Interviewer: How does a small helical binder cover exposed hydrophobic side chains while also suiting the charges around them? That is the problem at this site on coenzyme F420:L-glutamate ligase from Methanosarcinales.

The target is: MKFEAIAVEKIPLIRKGDDLPYIICERIELQDRDIIVIASTIVAKAEGETFRLEDITPGEEALAIASRTGKDARFIQAVLSRSREVFVEAPFMLVTTLAGHTCVNAGVDESNIEHGFLLYPPKNPDSSASKLGERLESISGKKLSVIITDTNGRAFKIGQTGVAIGIYKIKPIKRWIGEKDLFDKVLEITEEAVADELAGAANLLMGEGAGGIPVAVIRGLDYYCEEEISMSENYRPEDMDVIKKGLRCLQKKN

The starting 66-residue minibinder is: SAVDREIAALLAMIDFNLRLLSRVQQESIAAGGRNEPYYMSEAMYYLNRMQNLQFRLDRARRRRAQ

Designer: It needs nonpolar surfaces that fit and polar groups that find partners. Every structure and outcome here is computed from models of the complex and their interfaces, not measured.

Interviewer: What does the binder variant Val24→Arg + Gln54→Trp do?

Designer: Val24 grazes target Pro91. Gln54 nestles against target Arg236, Asp241, Val242 and Ile243, hydrogen-bonding to Asp241 and the Val242 backbone. The variant ranks far below the start, our reference, and has no reliable pose. Tryptophan may crowd that polar niche, though Arg24 could also be responsible.

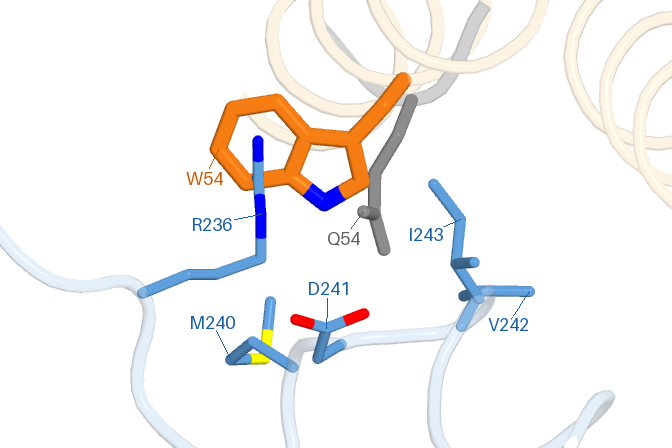
Gln54→Trp, with the old side chain gray, the new one orange, and target Arg236 and Met240 through Ile243 blue. These views use one predicted model apiece and draw its polar contacts as dashes; the description keeps to bonds found in a majority of the models.

Interviewer: And Glu36→Asn + Met44→Leu + Met50→Asp, in the second helix?

Designer: Glu36 forms a salt bridge with target Lys71, while Met44 and Met50 touch target Phe92 and Ile243, respectively. Predicted binding is greatly impaired, and placement is uncertain. A carboxylate beside hydrophobic Ile243 is one plausible cost.

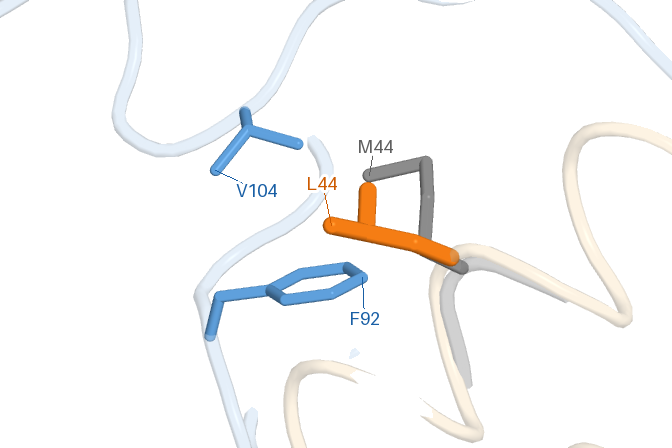
Met44→Leu with target Phe92 and Val104.

Interviewer: What about Leu21→Gln + Met50→Ile?

Designer: Leu21, in the first helix, brushes target Val88 and Leu247, and Met50 meets target Ile243. This ranks far lower, without a dependable pose. Polar glutamine may suit those greasy neighbors poorly, or isoleucine's branch near the backbone may fit badly.

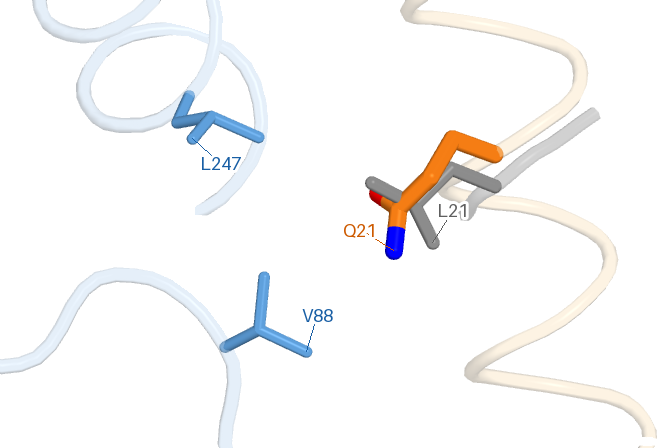
Leu21→Gln with target Val88 and Leu247.

Interviewer: How does Ile29→Thr + Glu36→Arg fare?

Designer: Ile29 skims target Arg68, Thr69 and Ala90, and Glu36 pairs with target Lys71. It ranks lower. Thr29 rests on target Arg68, while Arg36 bridges to target Glu110 but lies near Lys71. Repulsion between the positive charges may outweigh the new bridge.

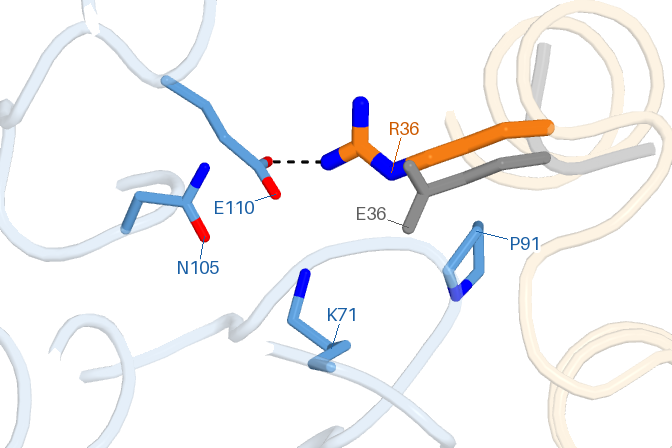
Glu36→Arg with target Lys71, Pro91, Asn105 and Glu110.

Interviewer: And Arg49→Leu + Gln54→His?

Designer: Arg49 lies against target Phe156, and Gln54 bonds to target Asp241 and Val242. The ranking is about the same. Leu49 still meets Phe156, while His54 hydrogen-bonds to target Arg236 and the Met240 and Val242 backbones. Histidine apparently can fill glutamine's polar role.

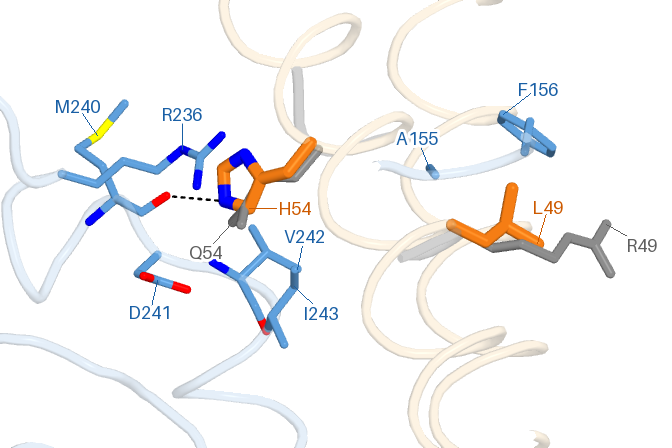
Arg49→Leu + Gln54→His with target residues including Phe156, Arg236, Met240 and Val242.

Interviewer: What happens with Ala43→Ser + Gln54→Phe + Arg59→Ser?

Designer: Ala43 sits against target Pro91 and Phe92, Gln54 occupies its niche by target Asp241, and Arg59 just reaches target Glu188. The variant ranks far lower and cannot be placed reliably. Phenylalanine cannot replace glutamine's side-chain hydrogen bonds, and Ser43 adds polarity at a hydrophobic contact. Either might matter.

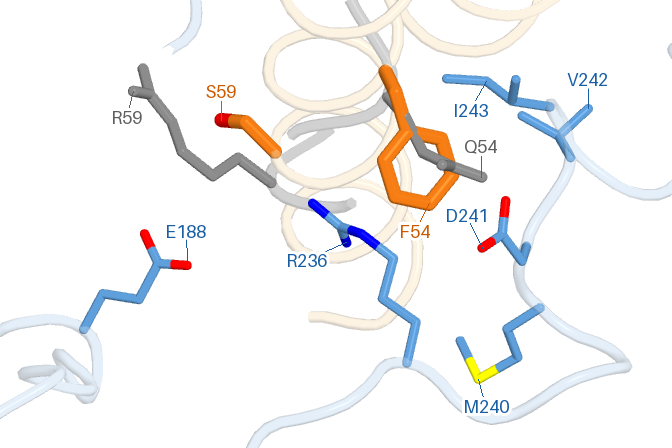
Gln54→Phe + Arg59→Ser with target residues including Glu188, Arg236 and Asp241.

Interviewer: And Asn52→Ser + Arg59→Ala?

Designer: Asn52 touches target Phe156, and Arg59 grazes target Glu188. Predicted binding hardly changes. The smaller residues keep those contacts, suggesting that neither original side chain is essential.

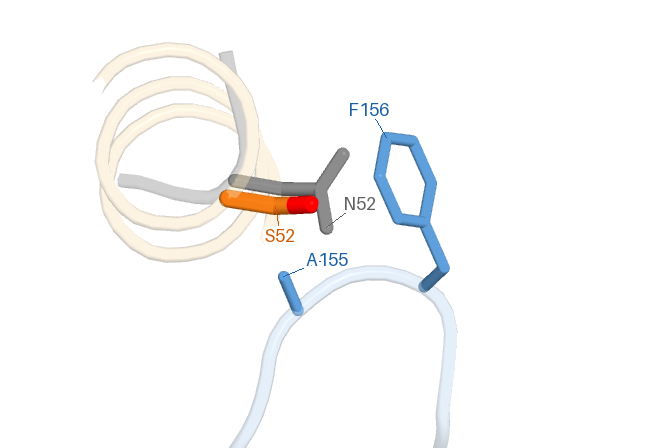
Asn52→Ser with target Ala155 and Phe156.

Interviewer: What of Arg49→Gln + Asn52→Asp?

Designer: Both original residues lean on target Phe156. This ranks about level with the reference. Both replacements still touch the ring, so that contact seems tolerant of different charges.

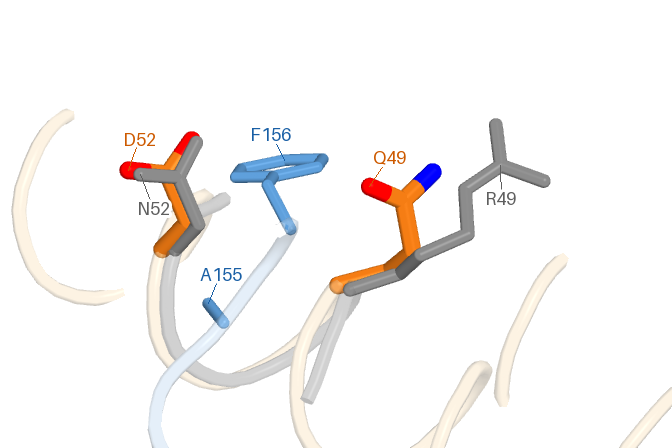
Arg49→Gln + Asn52→Asp with target Ala155 and Phe156.

Interviewer: How about Ile29→Val + Arg63→Ala?

Designer: Ile29 lightly contacts target Arg68, Thr69 and Ala90, and Arg63 rests against target Glu188. The ranking barely moves, leaving the start as the reference. Val29 settles on target Thr69, while Ala63 has no lasting contact, so reaching Glu188 looks dispensable.

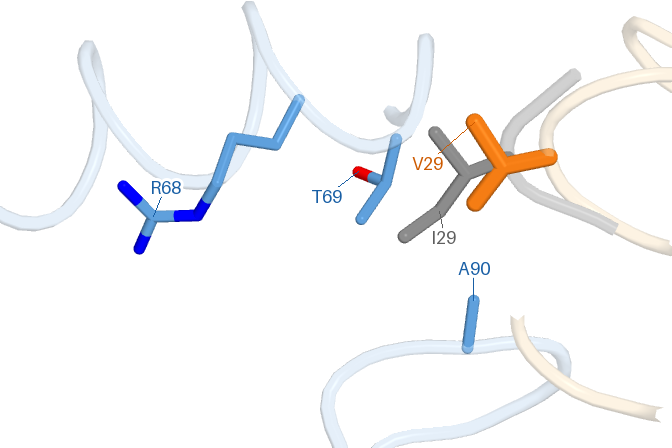
Ile29→Val with target Arg68, Thr69 and Ala90.

Interviewer: And Met44→Trp + Met50→Trp + Gln54→Asn?

Designer: The methionines touch target Phe92 and Ile243, and Gln54 bonds to target Asp241 and Val242. These mutations are predicted to impair binding severely, and no trustworthy pose emerges. The tryptophans may be too bulky, or asparagine too short to reach glutamine's partners.

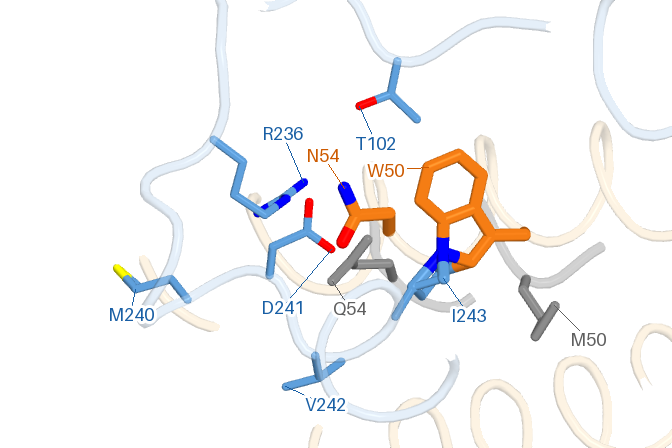
Met50→Trp + Gln54→Asn with target residues including Thr102, Asp241, Val242 and Ile243.

Interviewer: What does Gln25→Arg + Met50→Ala do?

Designer: Gln25, in the first helix, touches target Val88 and Ala90 and hydrogen-bonds to the Glu89 and Ala90 backbones. Met50 meets target Ile243. The variant ranks higher and becomes the reference. Arg25 keeps the packing and trades those bonds for a salt bridge with Glu89, while Ala50 still touches Ile243. Binder Leu18 now reaches Ile243 too, and binder Gln26 hydrogen-bonds to target Asn254. Charge pairing, a closer fit around alanine, or both could explain the gain.

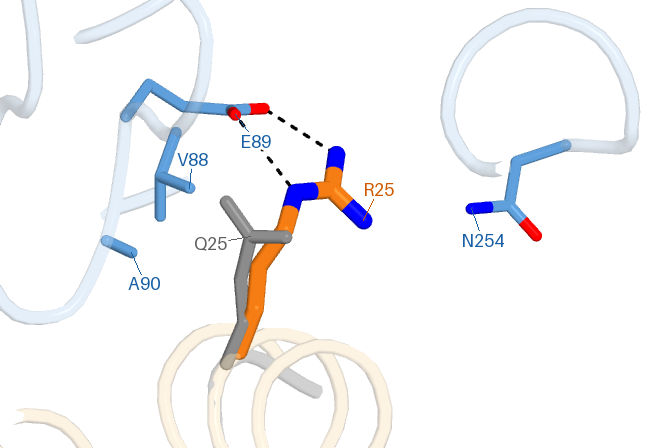
Gln25→Arg with target Val88, Glu89, Ala90 and Asn254.

Interviewer: And Ala2→Glu + Ser22→Arg?

Designer: Ala2 has no persistent target contact, and Ser22 brushes target Leu250 and Asn254. Predicted binding is essentially unchanged, so the reference stays. Binder Arg22 and Arg19 lie against Leu250, but Gln26 loses its bond and binder Leu47 leaves target Phe92. The gains and losses may cancel.

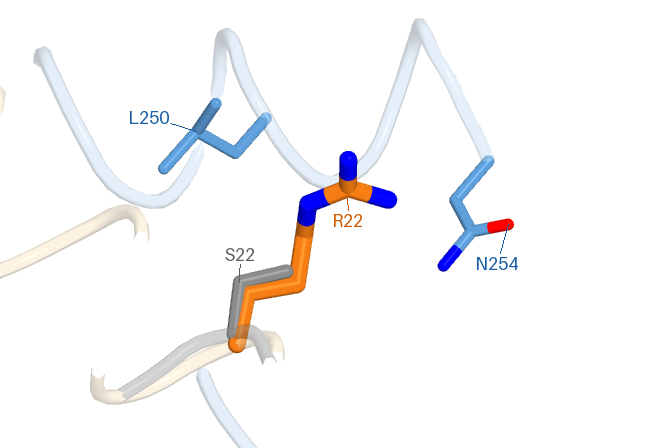
Ser22→Arg with target Leu250 and Asn254.

Interviewer: What about Gly33→Gln + Glu36→Leu + Phe55→Asn?

Designer: Gly33, in the loop between the helices, shares a backbone hydrogen bond with target Thr69. Glu36 pairs with target Lys71, and Phe55 skims target Arg236. This is predicted to improve binding and becomes the reference. Gln33 lies along target Gly70 and Lys71, Leu36 covers target Pro91, and Asn55 hydrogen-bonds to Arg236. Together these seem to outweigh losing the backbone bond, the salt bridge and binder Leu47's contact with target Phe92, though no single mutation can take credit.

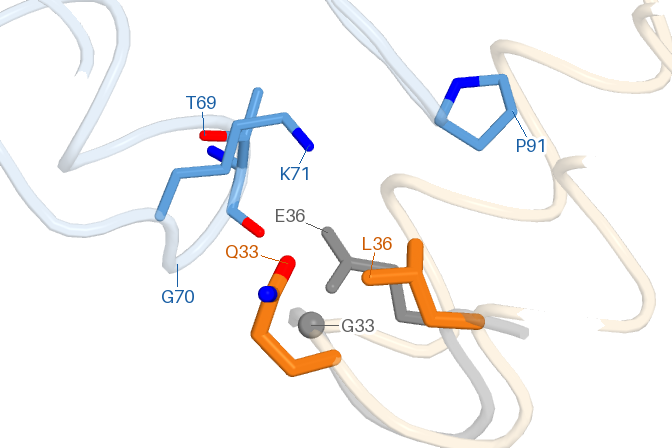
Gly33→Gln + Glu36→Leu with target Thr69, Gly70, Lys71 and Pro91.

Interviewer: How does Gln33→Trp + Arg62→His compare?

Designer: Gln33 touches target Gly70 and Lys71, and Arg62 forms a salt bridge with target Glu191. It ranks lower. Trp33 keeps those neighbors and bonds to the Gly70 backbone, but His62 touches target Ile189 instead of Glu191, and binder Arg25 slips off target Val88. The lost salt bridge is a likely contributor.

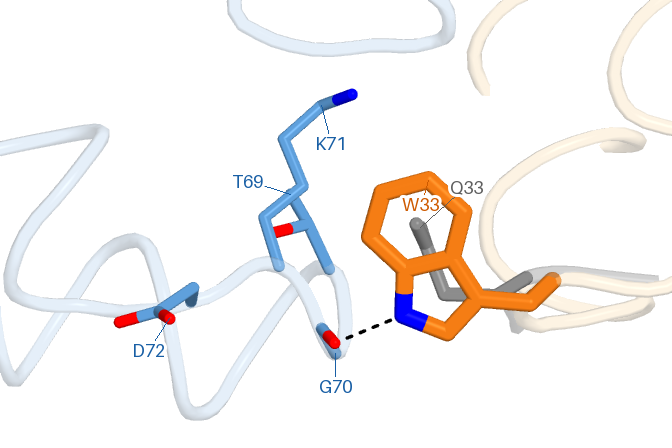
Gln33→Trp with target Thr69, Gly70, Lys71 and Asp72.

Interviewer: And Ser22→Asp + Met40→Glu?

Designer: Ser22 grazes target Leu250 and Asn254, while Met40 rests on target Pro91 and Phe92. The variant ranks higher and becomes the reference. Both new residues keep the old contacts. Binder Arg25 no longer sits near positively charged target Arg68, and binder Arg62 loses its packing against target Glu191 but keeps the salt bridge. Reduced repulsion may help, but the contacts do not clearly explain the gain.

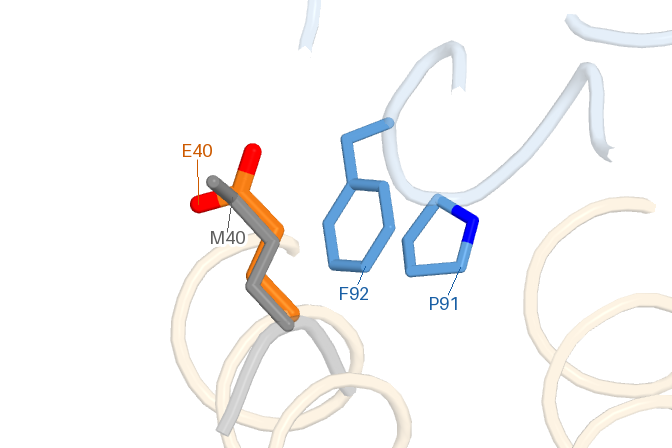
Met40→Glu with target Pro91 and Phe92.

Interviewer: Which design ranks highest overall?

Designer: That one, carrying Ser22→Asp + Gln25→Arg + Gly33→Gln + Glu36→Leu + Met40→Glu + Met50→Ala + Phe55→Asn. It ranks far above the start, with a confidently predicted interface.

Its sequence is: SAVDREIAALLAMIDFNLRLLDRVRQESIAAGQRNLPYYESEAMYYLNRAQNLQNRLDRARRRRAQ

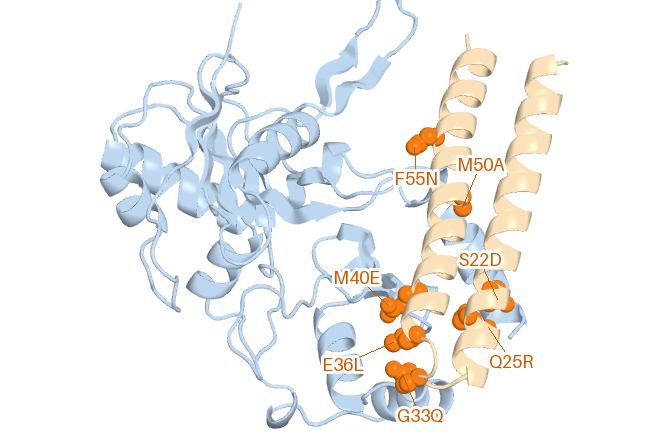
The final complex, with the target pale blue, the binder pale orange, and side chains that differ from the start as orange spheres.

Interviewer: So what does this target want from a binder?

Designer: The predictions favor mostly nonpolar cover for its hydrophobic patches. Binder Leu11, Ile14, Leu18, Ala50 and Leu57 meet the target helix bearing Val242, Ile243 and Leu247. Binder Leu36, Tyr39, Ala43, Met44 and Leu47 cover target Pro91, Phe92 and Leu94, where binder Glu40 also fits.

They also favor matched polar partners: glutamine or histidine at binder position 54, Gln33 along the target loop, and binder Arg25, Asp58 and Arg62 opposite target Glu89, Arg236 and Glu191, respectively, with binder Asn55 also bonding to Arg236. Binder positions 49, 52, 59 and 63 appear tolerant.

They argue against tryptophan, phenylalanine or asparagine at 54, aspartate, isoleucine or tryptophan at 50, arginine at 36, and giving up Arg62. Each warning is an inference, because every variant combines mutations.